Interviewer: The target is fungal non-histone chromosomal protein 6: MPKAATKSKSGKGAKGGRKKDPNAPKRGLSAYMFFANEQRDNVREENPGISFGQVGKILGERWKALTDKQRAPYEAKAAADKKRYEDEKQAYNAQADGDDDSSS

The starting binder is an antibody Fv: VH: EVQLQQSGADLVKPGASVKLSCTASGFSSTDLIVHWVKQRPEQGLEWIGRIISKNGDTKYDPKFQGKATITTDTSSNTAYLQLSSLTSEDTAVYYCASKKVGSPLGIDYWGQGTSVTVSS VL: DIQMTQSPASLSASVGETVTITCRASGNILSNLAWYQQKQGKSPQLLVYSGDILADGVPSRFSGSGSGTQYSLKINSLQPEDFGSYYCQHYLNSPWTFGGGTKLEIK

Modelled complex:
């Protein structure tokens, strides 16, 4: 009897649905997200009074302006975080007991 | 290539003021964020403050509020550090340093330093 | 305001050794961390930014690591030209405070 929609708030209506367990692994960040998180306060400080949307635009422009050497460490962080997520997801799924929706 | 050329050494009396200069070449000064850094003899680096050359916006370490005033003259590609009410604690080498606006780097260009000696 | 605690204050090592200098921030600086080298009588020079990215022209025997509040500079296979002082600095927001420095003396 797979339901309990009242307990889960993820909202993706795929077959079987995904529940948000506080102990579930968090998805990995992209290379851009590592960069943006690092640089966001610098952008704000260099541009007093800037709007939220303009911060995102400037971060995108700075990301595009990076050299390959400058971008590579963020790509490495993203790759490592993806591996961390996949390893934790594997361990999390292995200990699940009866929440096995074998179709997906 | 970016170069930061600083003014020459100063010997000054207590209570006086001094104004140090830092002239950029290889960049328009409007592309720079200029920082000033103090280094007392045989001591570490202390961040004084910075100015965004394009709009004149300044920030200071609280320790230097009222001591230091940072300004720019974009027509001459020059930033200035004025130090007021000098005491022996102000005896130091003062560096200007810069980063290009929008760069993800920290400070990546440094002047040669200006020695200020405050003597009675 | 964020304070930087750098250790050790001084360090003595032989050519060929590996040394590590550490820096702790009083709050999360989100990898906004630079390392500078200052040779006797010279201006500081940027070695590392973003915690672990080498500046152009810096030898690969230097490496930065860390995240959050804990950062390290490692120098493999020390060379005679490596002696001098080393400083960390955060640049998350103003004030951009420096660590207290590490004087590296080559035996």
């Amino acid at each position: 009897m797979p339901k309990a929609a009242t307990k889960s708030k993820s909202g993706k209506g795929a077959k079987g649905g995904r529940k948000k367990d506080p102990n579930a692994p968090k998805r990995g960040l992209s290379a851009y997200m590592f960069f943006a998180n690092e640089q966001r306060d610098n952008v704000r400080e260099e541009n007093p009074g800037i709007s939220f949307g303009q911060v995102g635009k400037i971060l995108g422009e700075r990301w595009k302006a990076l050299t390959d050497k400058q971008r590579a460490p963020y790509e490495a962080k993203a790759a490592a975080d993806k591996k961390r997520y996949e390893d934790e997801k594997q361990a999390y799924n292995a200990q699940a007991d009866g929440d096995d929706d074998s179709s997906s | 290539e970016v170069q930061l050329q600083q003014s020459g050494a100063d010997l000054v009396k207590p209570g006086a003021s001094v104004k140090l200069s830092c002239t950029a070449s290889g960049f328009s000064s409007t592309d720079l964020i200029v920082h000033w850094v103090k280094q007392r003899p045989e001591q570490g680096l202390e961040w004084i403050g910075r100015i965004i050359s394009k709009n004149g916006d300044t920030k200071y370490d609280p320790k230097f509020q009222g001591k230091a005033t940072i300004t720019t003259d974009t027509s001459s590609n020059t930033a200035y550090l004025q130090l007021s009410s000098l005491t022996s604690e102000d005896t130091a080498v003062y560096y200007c340093a810069s980063k290009k606006v929008g760069s993800p780097l920290g400070i990546d260009y440094w002047g040669q330093g200006t020695s200020v000696t405050v003597s009675s | 305001d964020i304070q930087m605690t750098q250790s050790p204050a001084s360090l003595s090592a032989s050519v060929g050794e590996t040394v590590t200098i550490t820096c702790r921030a009083s709050g999360n600086i989100l990898s906004n961390l630079a390392w500078y080298q200052q040779k006797q009588g010279k201006s500081p020079q940027l070695l590392v930014y973003s915690g672990d990215i080498l500046a152009d022209g810096v030898p690969s025997r230097f490496s930065g690591s860390g995240s959050g509040t804990q950062y390290s500079l490692k120098i493999n296979s020390l060379q005679p030209e490596d002696f001098g002082s080393y400083y960390c600095q955060h640049y998350l927001n103003s004030p951009w405070t420096f660590g207290g420095g590490t004087k590296l003396e080559i035996k």

Where do they meet?

Designer: Structures and outcomes here are all inferred from a model's predictions, not measured. H: and L: mark the binder's heavy and light chains, target residues have no prefix, and numbering is sequential along each chain.

The site is mostly helical. Both chains meet an acidic stretch carrying Glu38, Asp41, Glu45 and Glu46, while CDR-L2 also reaches Lys69, Pro73 and Tyr74. Each trial is compared with the incumbent, the best design so far.

Interviewer: The first trial is H:Ile52Leu, in CDR-H2, where isoleucine rests against Glu46. What happens?

Designer: It is predicted to improve binding and is carried forward. Leucine keeps Glu46 and also reaches Pro48, in a target loop, although L:Asn32 stops packing against Glu38. Moving the branch farther from the backbone probably brings nonpolar surface closer to the proline ring.

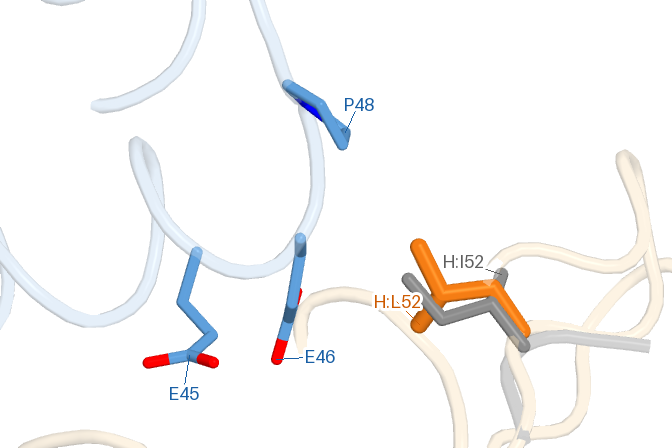
H:Ile52Leu beside Glu45, Glu46 and Pro48, with the old side chain gray, the new one orange and target residues blue. In every panel, a dashed line is a polar contact in that particular model; only those that persist from model to model count as bonds in the text.

Interviewer: What about H:Leu52Arg, replacing that leucine against Glu46 and Pro48?

Designer: It is a far poorer predicted binder, so leucine stays. Arginine hydrogen-bonds to Asn47 and the Glu46 backbone, and L:Asp52 gains a salt bridge with Lys77. But the leucine's packing disappears, as does a backbone hydrogen bond from H:Gly102 to Glu46. Despite the acidic surroundings, nonpolar fit seems to matter more here than complementary charge.

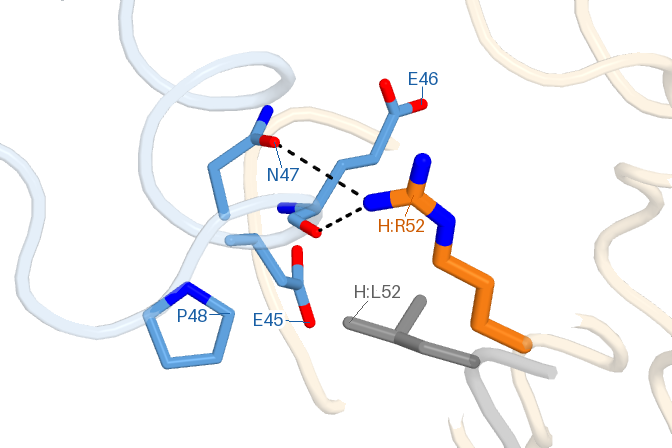
H:Leu52Arg with Glu45, Glu46, Asn47 and Pro48.

Interviewer: In CDR-H3, H:Pro104Ser replaces a proline lying against Leu66. How does it fare?

Designer: It underperforms in silico and is dropped. Serine only grazes Phe35, Gln39 and Leu66, and is probably too small and polar for this partly hydrophobic patch.

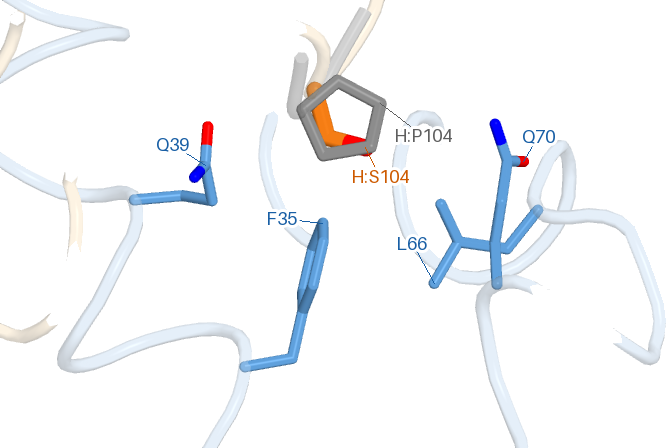
H:Pro104Ser with Phe35, Gln39, Leu66 and Gln70.

Interviewer: And H:Pro104Ile, at the same proline beside Leu66?

Designer: That outperforms the incumbent in silico and takes its place. Isoleucine nestles against Phe35, Gln39, Leu66 and Gln70. Hydrogen bonds also appear from L:Tyr49 to Gln70 and from the L:Leu54 backbone to Lys69, while L:Ser50 loses its bond to Glu38. The order of serine, proline and isoleucine suggests that this patch rewards nonpolar bulk.

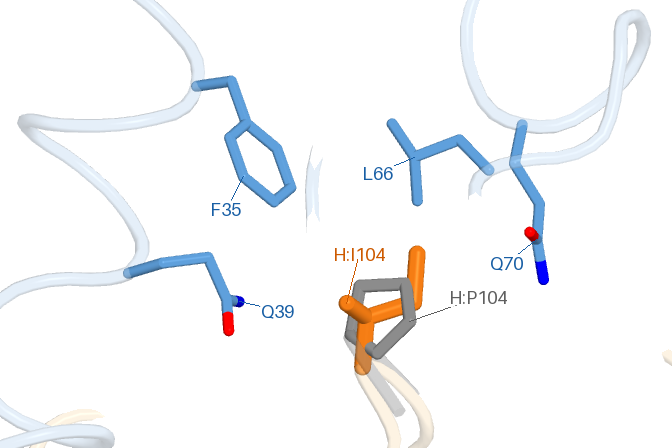
H:Pro104Ile with Phe35, Gln39, Leu66 and Gln70.

Interviewer: H:Ser29Thr changes a CDR-H1 residue with no consistent target contact. What follows?

Designer: Predicted binding is essentially unchanged, and serine stays. Threonine finds no lasting contact either, so its extra methyl group presumably has nothing on the target to meet.

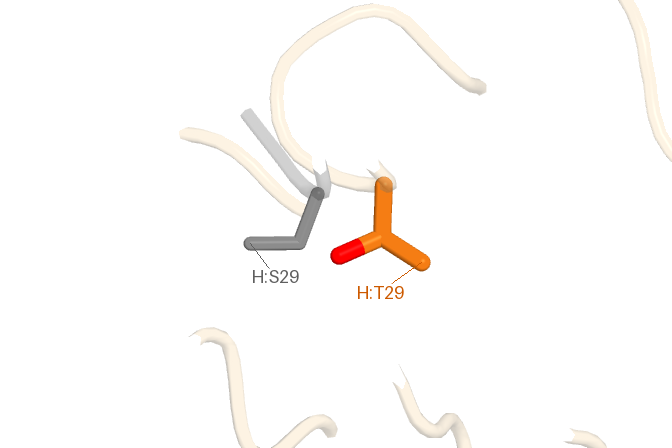
H:Ser29Thr, with no target residue near enough to draw.

Interviewer: In CDR-L2, what does L:Ile53Gln do, given that isoleucine now lies against Gln70 and Pro73?

Designer: It performs about equally in silico and is not kept. Glutamine packs against Pro73 alone. The L:Ser50 bond to Glu38 returns, but H:Ile104 loses Phe35, and the hydrogen bonds from L:Tyr49 and L:Leu54 go. The contacts alone don't explain why those losses cost so little.

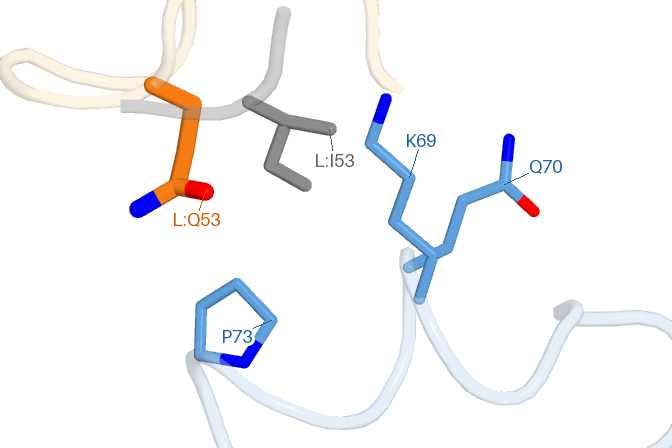
L:Ile53Gln with Lys69, Gln70 and Pro73.

Interviewer: Consider L:Leu30Ile/L:Asp52Ser/L:Asn93Arg, one mutation in each light-chain CDR. The old contacts are all faint: leucine with Asn37 and Glu38, aspartate with Pro73, and asparagine with Glu45.

Designer: The combination is more likely to bind, by the model, and all three mutations enter the incumbent. L:Ile30 settles against Glu38, L:Ser52 still only skims Pro73, and L:Arg93 forms a salt bridge with Asp41. L:Ser50 also regains its hydrogen bond to Glu38. Closer engagement of the acidic helix may explain the gain, but no single mutation can take the credit.

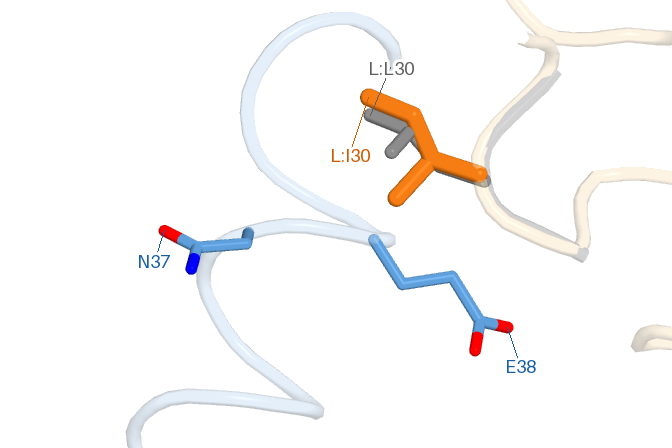
L:Leu30Ile with Asn37 and Glu38.

Interviewer: L:Arg93Tyr replaces the CDR-L3 arginine paired with Asp41. What is the result?

Designer: It is a comparable predicted binder, so arginine remains. Tyrosine gives up the salt bridge and leans on Glu45, while L:Ser31 loses a hydrogen bond to Lys77. The new packing may compensate, which suggests that the Asp41 salt bridge is replaceable.

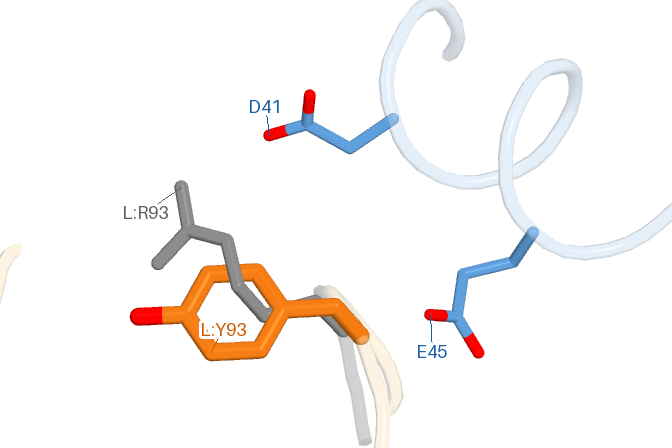
L:Arg93Tyr with Asp41 and Glu45.

Interviewer: How about L:Ile53Leu? In this incumbent, isoleucine touches Lys69, Gln70 and Pro73.

Designer: The model sees little difference, and isoleucine is retained. Leucine holds Gln70 and Pro73 but not Lys69, which also loses its salt bridge with L:Asp56. Isoleucine, leucine and glutamine all cover Pro73, and perhaps that is enough here.

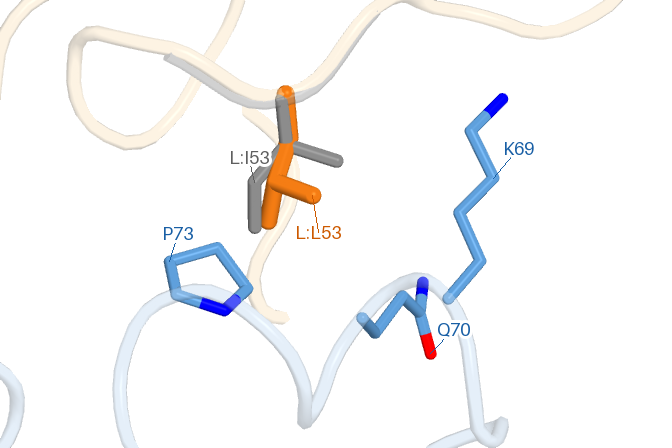
L:Ile53Leu with Lys69, Gln70 and Pro73.

Interviewer: L:Ser31Asp alters the CDR-L1 serine that hydrogen-bonds to Lys77. How does that compare?

Designer: It comes out about level in silico and is not adopted. Aspartate makes a salt bridge with Lys77, but also presses against Glu38, bringing negative charges together. Attraction and repulsion plausibly cancel.

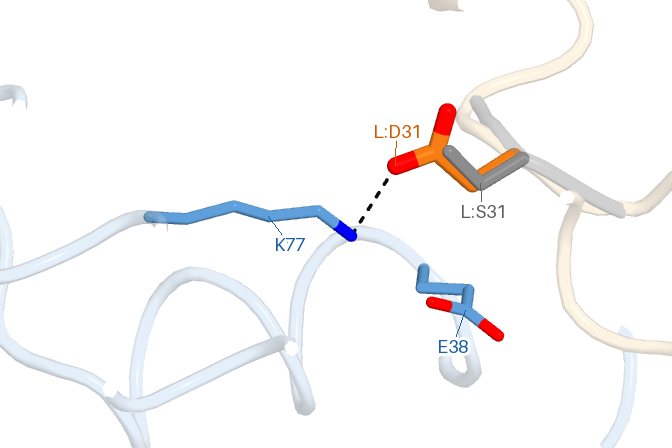
L:Ser31Asp with Glu38 and Lys77.

Interviewer: In CDR-H2, H:Asp57Phe replaces an aspartate resting on Pro48. What does the model say?

Designer: Binding is predicted to stay much the same, so aspartate remains. Phenylalanine rests on Pro48 too. Aromatic rings often pair well with proline, but this one finds no new partner and apparently adds little.

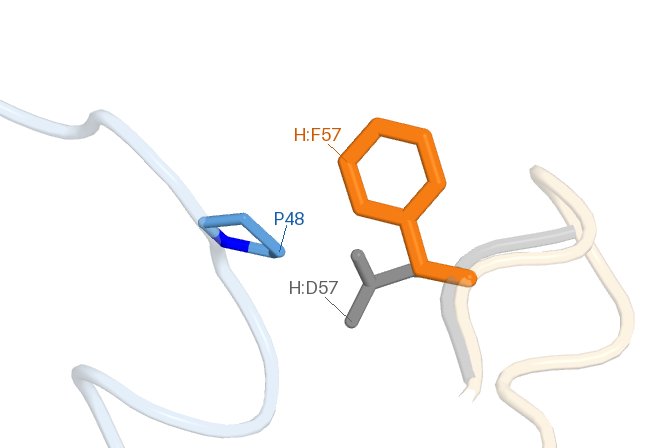
H:Asp57Phe with Pro48.

Interviewer: Take H:Lys99Ser/H:Val101Lys/L:Arg93His. In CDR-H3, the lysine forms a salt bridge with Glu46 and the valine brushes the same residue, while the light-chain arginine pairs with Asp41.

Designer: Together they are predicted to impair binding, and none is kept. H:Ser99 has no stable contact, H:Lys101 lies against Glu46 and hydrogen-bonds to Asn47, and L:His93 rests on Glu45. Both salt bridges are gone, and the new lysine restores neither. Since tyrosine is tolerated in place of L:Arg93, losing H:Lys99 is the likelier cause, though this trial cannot separate the effects.

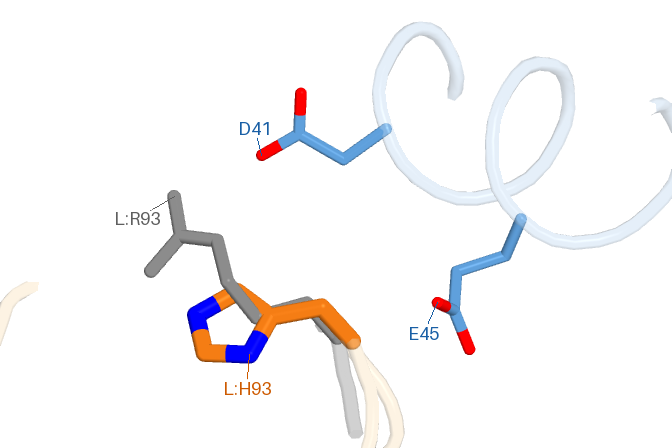
L:Arg93His with Asp41 and Glu45.

Interviewer: L:Asp56Arg reverses the charge of the CDR-L2 residue paired with Lys69. What happens?

Designer: The variant is about as likely to bind, by the model, and the incumbent stands. Arginine makes no persistent target contact. The original salt bridge may contribute little, as is common when water can readily surround both charges.

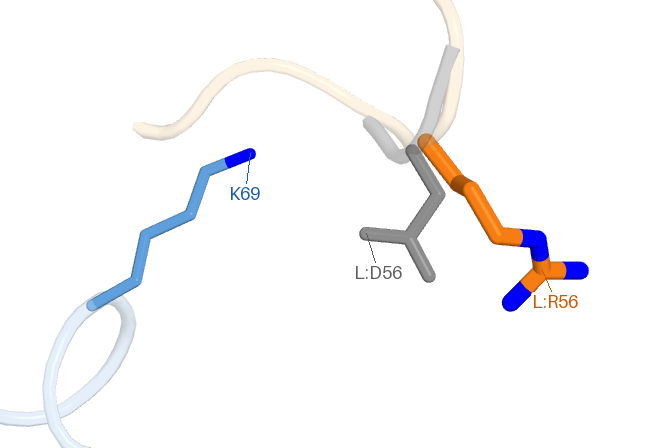
L:Asp56Arg with Lys69.

Interviewer: What of H:Leu52Lys/L:Tyr49Lys/L:Leu92Ile? H:Leu52 covers Glu46 and Pro48, the framework residue L:Tyr49 hydrogen-bonds to Gln70, and L:Leu92 in CDR-L3 sits against Asp41.

Designer: It underperforms by a wide margin in silico and is discarded. The model cannot place the binder reliably, so no new contacts can be described. Lysine in place of H:Leu52 is a suspect, given the arginine result there, but either light-chain mutation could contribute.

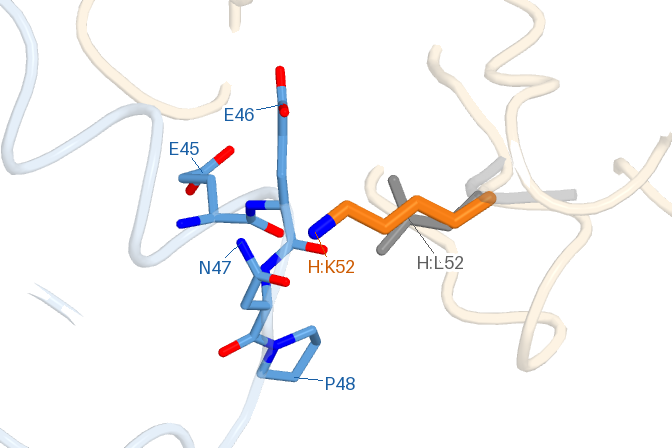
H:Leu52Lys, laid onto the earlier design's pose, with Glu45, Glu46, Asn47 and Pro48.

Interviewer: In CDR-L2, L:Ser52Ile changes a serine that only skims Pro73. How does it do?

Designer: Predicted binding hardly moves, and serine stays. Isoleucine does make fuller contact with Pro73, but L:Ile53 already covers that residue, so more packing there may be redundant.

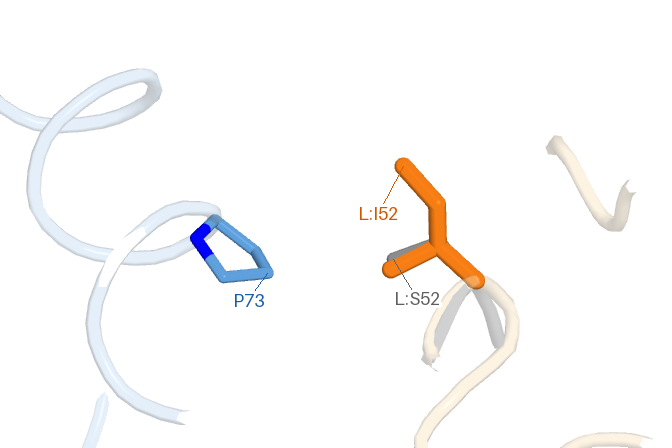
L:Ser52Ile with Pro73.

Interviewer: Then H:Leu52Asp/L:Ile30Phe/L:Asn32Tyr. The leucine lies on Glu46 and Pro48. In CDR-L1, the isoleucine touches Glu38 and the asparagine hydrogen-bonds to its backbone.

Designer: This variant is far less likely to bind, by the model, and the incumbent is unchanged. No trustworthy arrangement of the complex emerges, so any explanation is tentative. Aspartate would put a negative charge near Glu45 and Glu46, and the aromatic side chains might crowd the helix around Glu38. Their separate effects are unknown.

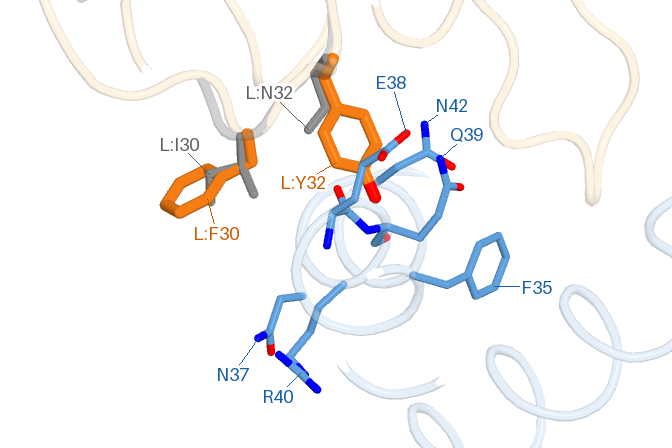
L:Ile30Phe/L:Asn32Tyr, laid onto the earlier design's pose, with Phe35, Asn37, Glu38, Gln39, Arg40 and Asn42.

Interviewer: What does H:Lys99Ser do on its own, replacing the lysine paired with Glu46?

Designer: It gives a poorer predicted binder, so lysine is retained. Serine does not hold on to the target, H:Leu52 loses Pro48, and H:Ile104 loses Phe35. New hydrogen bonds from H:Lys54 to Asn47 and the Glu46 backbone do not make up the difference, nor does L:Tyr49 packing against Gln70. The salt bridge probably helps seat the heavy-chain loops, and its loss could suffice to explain the earlier combination containing this mutation.

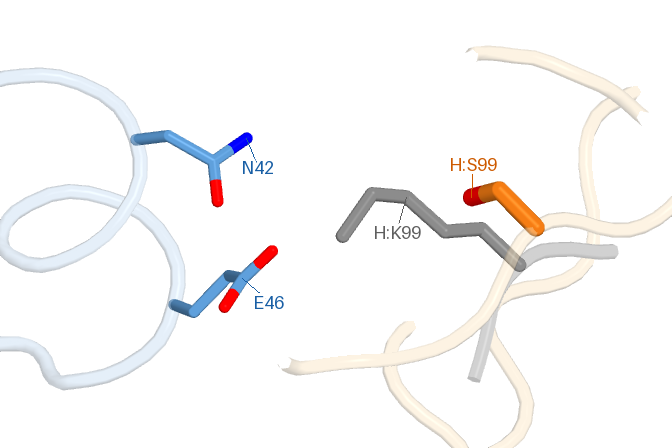
H:Lys99Ser with Asn42 and Glu46.

Interviewer: Which design is best overall?

Designer: The one carrying H:Ile52Leu/H:Pro104Ile/L:Leu30Ile/L:Asp52Ser/L:Asn93Arg. It is a far better predicted binder than the start, with a confidently modelled interface.

Its sequence is: VH: EVQLQQSGADLVKPGASVKLSCTASGFSSTDLIVHWVKQRPEQGLEWIGRILSKNGDTKYDPKFQGKATITTDTSSNTAYLQLSSLTSEDTAVYYCASKKVGSILGIDYWGQGTSVTVSS VL: DIQMTQSPASLSASVGETVTITCRASGNIISNLAWYQQKQGKSPQLLVYSGSILADGVPSRFSGSGSGTQYSLKINSLQPEDFGSYYCQHYLRSPWTFGGGTKLEIK

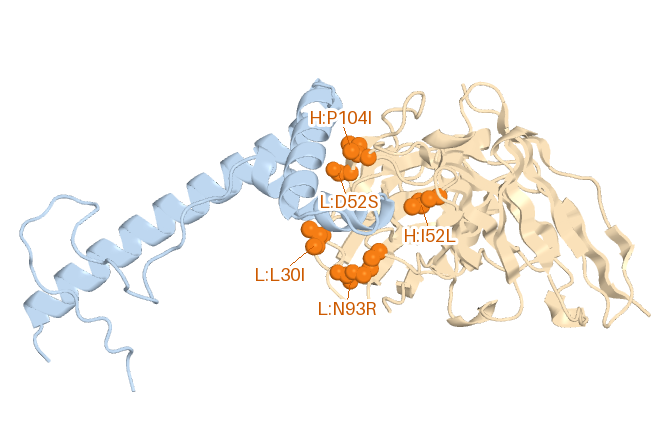
The whole final complex, with the target pale blue, the binder pale orange and side chains that differ from the start as orange spheres.

Interviewer: What does this target want from a binder?

Designer: The predictions favor a heavy chain that combines nonpolar packing with a well-placed charge: H:Leu52 against Glu46 and Pro48, a bulky hydrophobic residue such as H:Ile104 against Phe35 and Leu66, and H:Lys99 paired with Glu46. In the light chain they favor L:Ile30, L:Ser52 and L:Arg93 as a set, with contacts to Glu38 and Asp41, although tyrosine serves about as well as that arginine. The CDR-L2 positions tested near Lys69 and Pro73 are tolerant, and neither extra packing on Pro73 nor a salt bridge from L:Asp31 to Lys77 brings a predicted gain.

The predictions argue against serine in place of H:Lys99 or H:Ile104, and against charge in place of H:Leu52, shown directly for arginine and only in combinations for lysine and aspartate. Even on this acidic surface, the value of a positive charge appears to depend on where it sits and what packing it displaces.